Scientist: The target is Killer suppression protein, from bacteria: MKVTFKNVKLRKFCESKSSSKKLRARLADLIAAEFVQDLVYGKPHPLKGDRLGQFAVSLEGAERLVFEPSNAQIPYKEDGGIDWAKVTEVCIVFIGDYHD

The starting design is an 89-residue minibinder: GPRLDENSPPGRRLISLAYAALATDDPERRRALFRRIQRALAEVGLSRPEPALVVKRMARASNRRIREEFKALLASVGIDFDPDAPLDQ

What does the site look like?

Colleague: The structures and outcomes here are all computed predictions, not measurements. The target offers nonpolar surface at Ala28, Ile31, Ala32, Phe35, Val40 and Tyr41, with acidic Asp29, Glu34 and Asp38 among them.

In the binder's first helix, Pro9 rests on target Ala32, Arg12 lies against target Ala28 and Ala32 and pairs with Asp29, Arg13 hydrogen-bonds to the target's Ala32 backbone, and Tyr19 covers target Val40 and Tyr41. In its second helix, Arg36 pairs with target Glu34 and Asp38 and leans on Phe35, while Arg39 also pairs with target Glu34. In its tail loop, Leu87 sits on target Val40 and Tyr41 and makes a backbone hydrogen bond with Gly42, and Asp88 touches target Lys43.

Scientist: So if I introduce Y19R and R39A, does binding go down?

Colleague: Yes, it's predicted to drop sharply. The binder gives up the aromatic ring on target Val40 and Tyr41 and a salt bridge to target Glu34, and no reliable complex emerges. Either loss could be responsible.

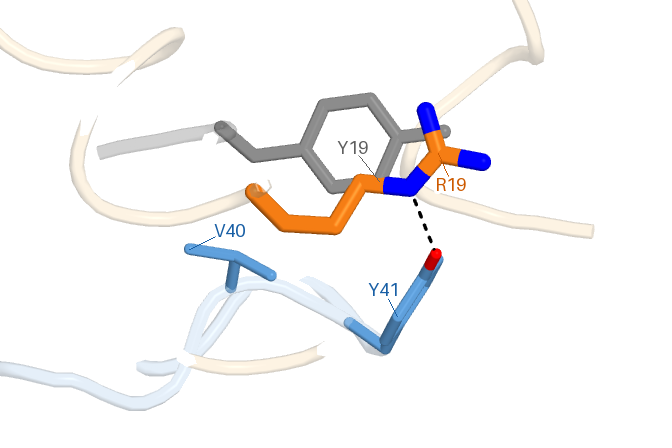
Y19R beside target Val40 and Tyr41, with the old side chain gray, the new one orange and target residues blue. Here and below, any dashes link polar atoms that lie close in one sampled model; the text goes by what most predictions agree on, which may be fewer bonds.

Scientist: What is the expected binding outcome of N7D with R65E?

Colleague: Probably improved binding, so this variant becomes the parent sequence that further changes build on. Binder position 7 is in a loop and 65 is in the fourth helix. Both become acidic, but neither has a lasting target contact before or after, so their contacts don't explain the gain.

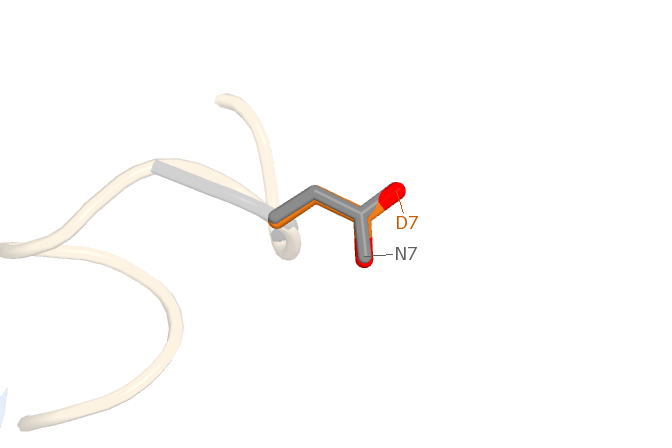
N7D, with no target residue near enough to be drawn.

Scientist: Any binding benefit from Y19R with E50F?

Colleague: None. It's a large predicted liability, with no dependable placement of the binder. Its loop residue Glu50 doesn't engage the target in the parent, whereas its Tyr19 rests on target Val40. That casts suspicion on a charged arginine facing a nonpolar spot, though Y19R again has company.

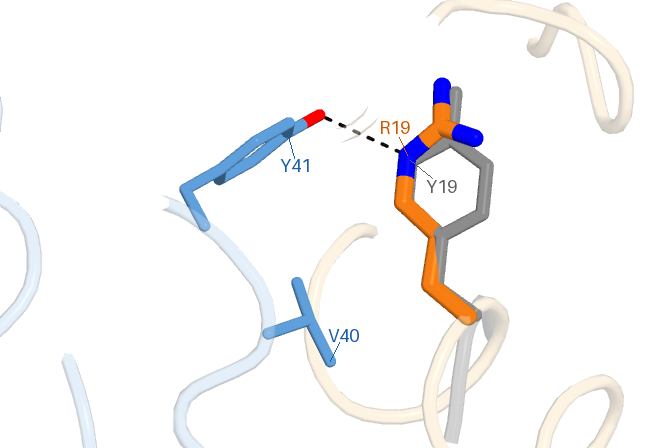
Y19R near target Val40 and Tyr41.

Scientist: If I introduce R36N and D88Y, does binding go down?

Colleague: Yes, predicted binding falls steeply, and the arrangement becomes uncertain. In the parent, binder Arg36 pairs with target Glu34 and Asp38, and binder Asp88 now forms a salt bridge with target Lys43. Both replacements are neutral, so lost charge pairing is a plausible cause.

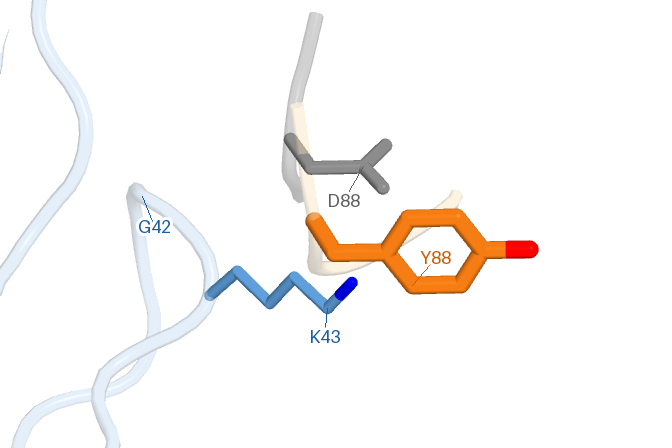
D88Y beside target Gly42 and Lys43.

Scientist: What should I expect from Y19V, A20W, R36D and D88S?

Colleague: Probably greatly diminished binding, with no trustworthy pose. R36D puts an acid where the binder faced target Glu34 and Asp38, and D88S removes the charge paired with target Lys43. Near target Val40, Y19V shrinks a packing side chain while A20W adds bulk where alanine only grazed. Any of these could contribute.

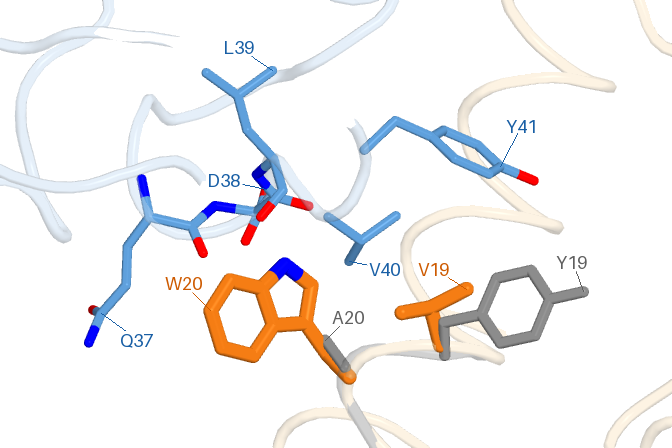
A20W and Y19V, laid onto the parent's pose, near target Gln37, Asp38, Val40 and Tyr41.

Scientist: Any benefit from Y19V with D88W?

Colleague: None. The prediction is far worse, and the binder has no clear position. Valine has less reach than tyrosine toward target Val40, and tryptophan can't replace aspartate's salt bridge to target Lys43. The two effects can't be separated here.

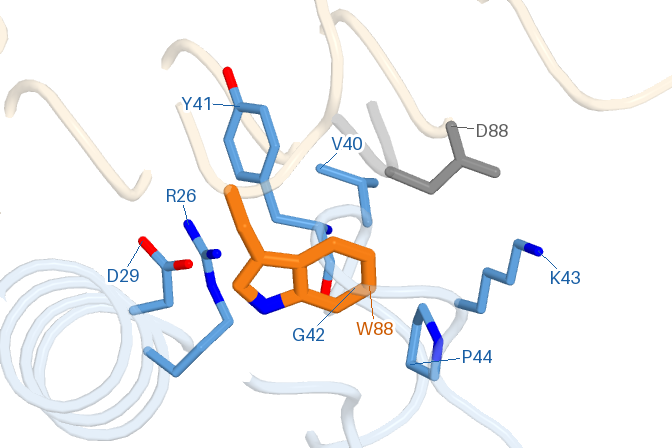
D88W, laid onto the parent's pose, with target residues including Tyr41, Gly42 and Lys43.

Scientist: If I introduce R12L, S16D, L87V and D88W, does binding go down?

Colleague: Yes, it's expected to drop heavily, with no convincing complex. The binder loses the charges that pair with target Asp29 and Lys43, and its leucine on target Tyr41 is shortened. S16D also places an acid where serine brushed target Asp38 and Val40, which may add repulsion.

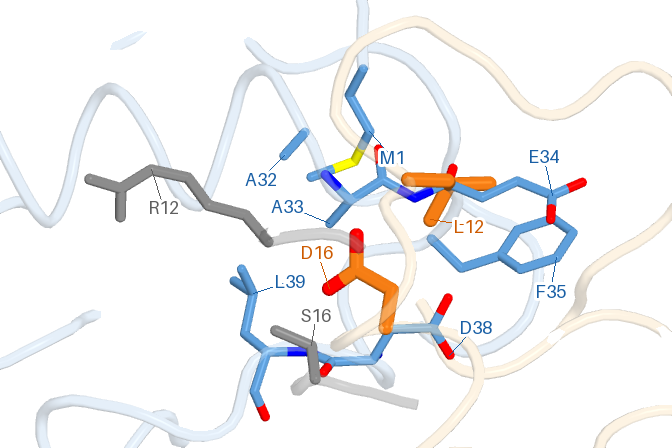
R12L and S16D, laid onto the parent's pose, with target residues including Ala32, Glu34 and Asp38.

Scientist: What is the expected outcome of P9L, Y19H, A23K and R64A?

Colleague: Probably improved binding, and this becomes the parent sequence. Binder Leu9 reaches target Ile31 as well as Ala32, extending the nonpolar contact proline made. Binder His19 keeps a ring against target Val40, while binder positions 23 and 64 stay unengaged. Elsewhere, binder Arg29 gains a salt bridge to target Asp38, and binder Arg12 comes off target Ala32. The wider packing and new charge pair could both help, but no single change can be credited.

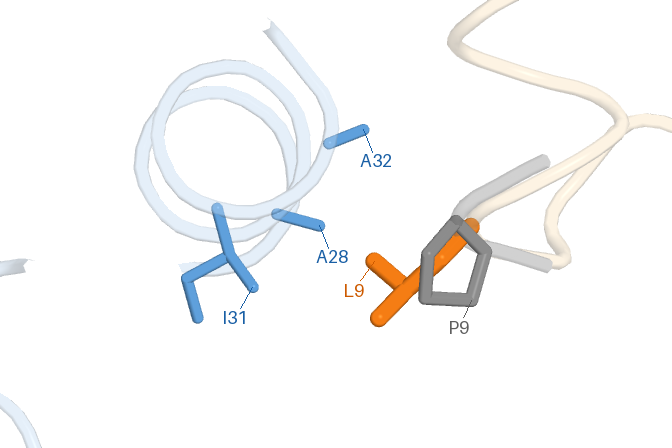
P9L beside target Ala28, Ile31 and Ala32.

Scientist: Any binding benefit from L33D and L87W?

Colleague: None. They're a severe predicted liability, leaving the binding mode unresolved. Binder Leu33, in the second helix, skims target Asp38, so aspartate there may be repelled. Tryptophan may be too large for the place binder Leu87 occupies on target Val40 and Tyr41.

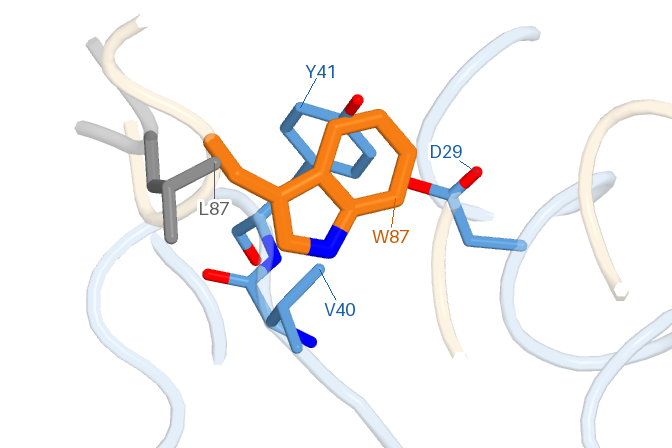
L87W, laid onto the parent's pose, near target Asp29, Val40 and Tyr41.

Scientist: So if I introduce H19Y and D88Q, does binding go down?

Colleague: Yes, predicted binding drops a long way. Binder Tyr19 meets target Val40 as histidine did, but the tail contacts shift. Binder Gln88 makes a backbone hydrogen bond with target Gly42 in place of aspartate's contact with Lys43, and binder Leu87 loses its own bond to that glycine. Since earlier parents carry Tyr19, I suspect the tail, though D88Q isn't isolated.

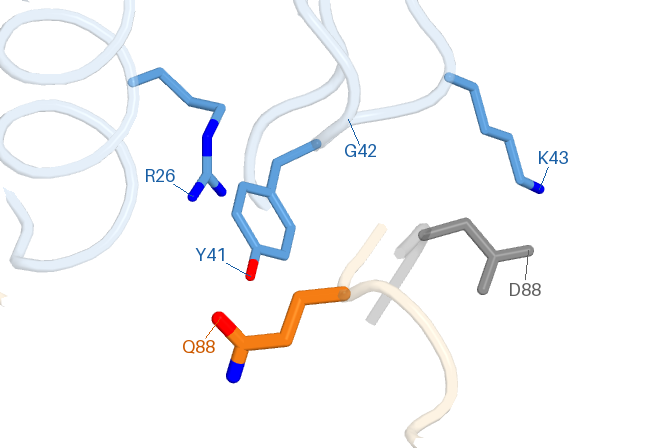
D88Q near target Arg26, Tyr41, Gly42 and Lys43.

Scientist: What is the expected outcome of R12E, R13E, H19R and R29E?

Colleague: Probably much weaker binding, with no credible docking. In the parent, binder Arg12 and Arg29 pair with target Asp29 and Asp38 respectively, and binder Arg13 bonds to the target's Ala32 backbone. Glutamates would face that acidic surface with like charge, and H19R also removes the ring on target Val40.

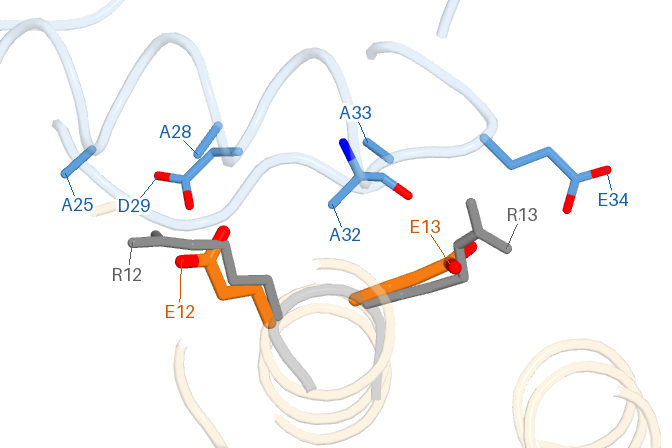
R12E and R13E, laid onto the parent's pose, with target residues including Asp29, Ala32 and Glu34.

Scientist: Any benefit from I15R with F70L?

Colleague: Yes, a predicted benefit, and both carry into the new parent sequence. In the binder's first helix, Ile15 hardly reaches target Tyr41, whereas the longer, polar Arg15 hydrogen-bonds to it. Binder position 70, in the fourth helix, has no persistent target contact either way. The new bond is the likelier explanation, but F70L could act through the fold.

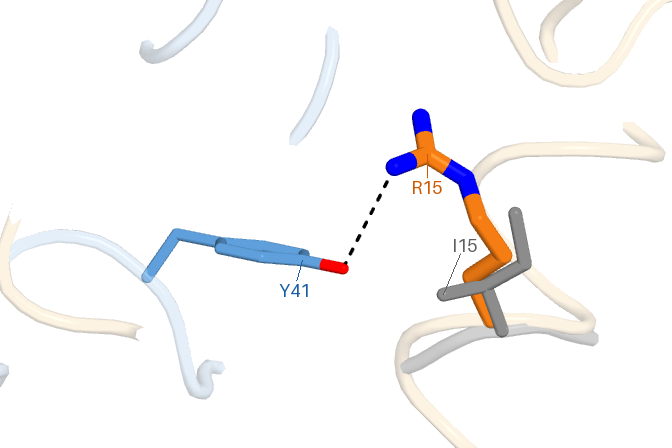
I15R beside target Tyr41.

Scientist: If I introduce R13P and R36F, does binding go down?

Colleague: Yes, drastically in the prediction, which can't place the binder reliably. Proline can't donate arginine's hydrogen bond to the target's Ala32 backbone and may distort the binder's first helix. Phenylalanine might still lie against target Phe35, but it can't pair with Glu34 or Asp38 nearby.

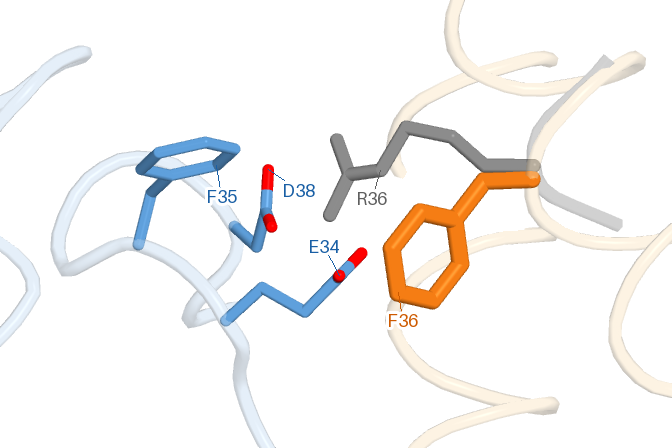
R36F, laid onto the parent's pose, near target Glu34, Phe35 and Asp38.

Scientist: What should I expect from L9F, R29K, L33F and L87A?

Colleague: Probably a large loss of binding, with no well-defined complex. L87A removes most of the side chain covering target Val40 and Tyr41. The phenylalanines add bulk near target Ile31, Ala32 and Asp38. Lysine keeps the charge of binder Arg29 but may not reproduce its hydrogen bond to the target's Gln37 backbone. The blame can't be divided.

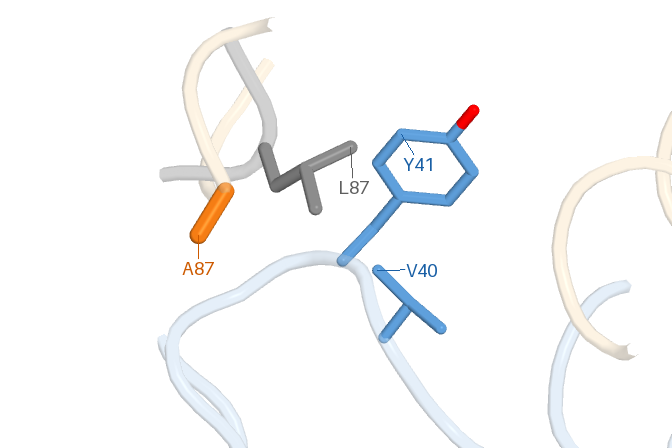
L87A beside target Val40 and Tyr41.

Scientist: Any binding benefit from R15V and L87E?

Colleague: None. It's a major predicted liability, and the pose is undetermined. Valine can't make the hydrogen bond from binder Arg15 to target Tyr41, and glutamate brings a charge to the nonpolar patch at target Val40 and Tyr41, where shedding water would probably be costly.

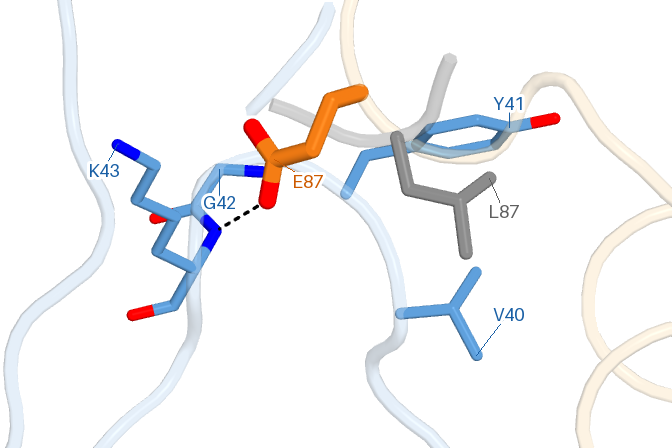
L87E near target Val40, Tyr41, Gly42 and Lys43.

Scientist: If I introduce P2A, R15V, R29E and P49E, does binding go down?

Colleague: Yes, it's predicted to drop. Binder Val15 still touches target Tyr41 but without the hydrogen bond, and binder Glu29 loses arginine's hold on target Gln37 and Asp38. Binder loop positions 2 and 49 remain unengaged. Because R15V appears here with a smaller setback, L87E probably contributes to the previous variant's larger one.

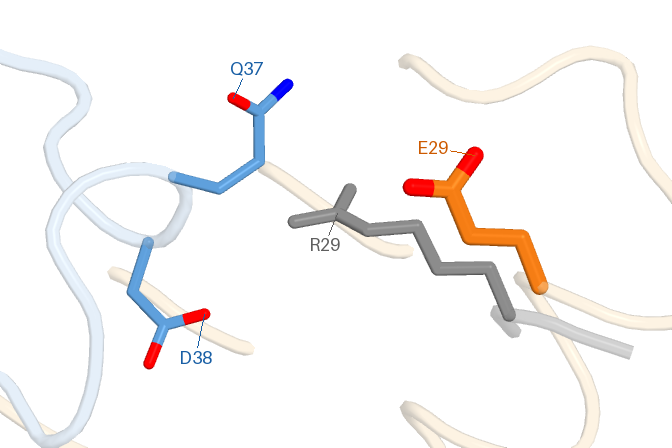
R29E near target Gln37 and Asp38.

Scientist: What is the expected binding outcome of R13V with S16A?

Colleague: Probably diminished binding, in a different pose. Binder Val13 lies against target Ala28 and Ile31, replacing arginine's bond to the Ala32 backbone. Binder position 16 moves from grazing target Asp38, Val40 and Tyr41 to grazing Ala28, Asp29 and Ala32. The new nonpolar contact apparently doesn't make up for the old arrangement.

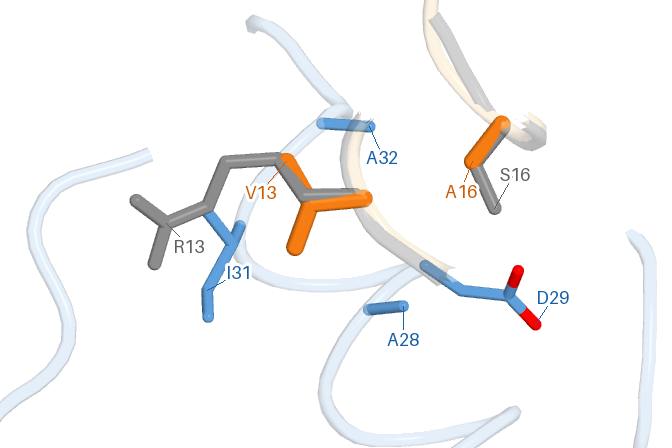
R13V and S16A, with the old binder laid onto the new pose, near target Ala28, Asp29, Ile31 and Ala32.

Scientist: Any benefit from L17R and R36K?

Colleague: No real benefit or harm is predicted, so the parent sequence stays. Binder Arg17 loses leucine's faint touch on target Asp38. Binder Lys36 keeps the salt bridge to target Glu34 but lets go of Asp38 and Phe35. Meanwhile, binder Arg29 leaves target Gln37 and picks up Glu34 and Phe35, binder Lys23 bonds to the target's Gln37 backbone, and binder Arg13 loses its bond to target Ala32. Neighbouring basic residues seem able to cover for one another.

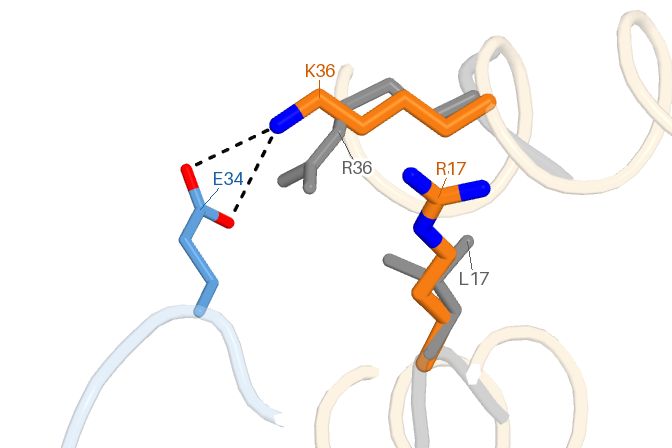
R36K and L17R, with the old binder laid onto the new pose, and target Glu34.

Scientist: So if I introduce P2E and L87D, does binding go down?

Colleague: Yes, computed binding falls sharply, and no reliable pose remains. Binder Pro2 has no stable target contact, while binder Leu87 covers target Val40 and Tyr41 and bonds to the Gly42 backbone. A short, charged aspartate suits that patch poorly, making L87D the likelier cause.

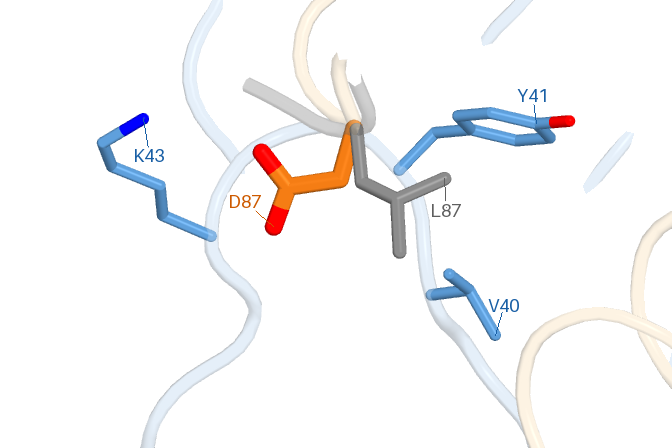
L87D near target Val40, Tyr41 and Lys43.

Scientist: Which design comes out best overall?

Colleague: The one carrying N7D, P9L, I15R, Y19H, A23K, R64A, R65E and F70L. It's predicted to bind far better than the start, with a confidently modelled interface: GPRLDEDSLPGRRLRSLAHAALKTDDPERRRALFRRIQRALAEVGLSRPEPALVVKRMARASNAEIREELKALLASVGIDFDPDAPLDQ

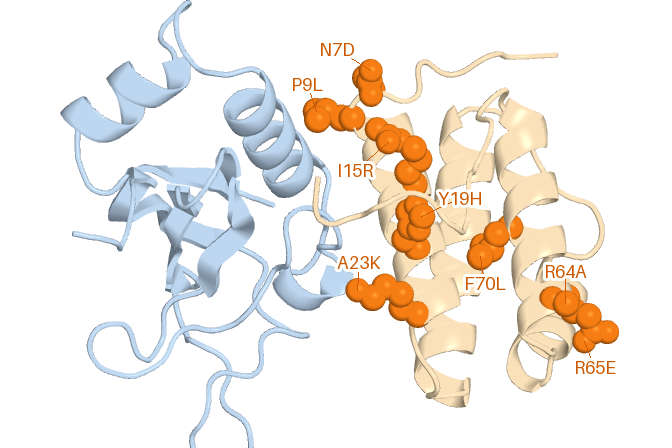
The whole final complex, with the target pale blue, the binder pale orange and side chains that differ from the start as orange spheres.

Scientist: What does this target want from a binder?

Colleague: Every variant combines changes, so the preferences at single positions are inferences. The predictions favor basic side chains facing the target's acids: binder Arg12 at target Asp29, binder Arg29 at target Asp38, and binder Arg36 at target Glu34 and Asp38, where lysine seems tolerable if neighbours compensate. They also favor long hydrogen-bond donors, with binder Arg13 reaching the target's Ala32 backbone and binder Arg15 reaching target Tyr41.

For the nonpolar surface, they favor binder Leu9 on target Ile31 and Ala32, and a histidine or tyrosine ring at binder position 19 on target Val40. In the tail, they favor binder Leu87 on target Val40 and Tyr41, its backbone bonded to Gly42, with binder Asp88 beside target Lys43. Every variant replacing either of those tail residues fares far worse. The predictions also argue against acids facing the target's acidic stretch, arginine or valine at binder position 19, and proline or valine at binder position 13.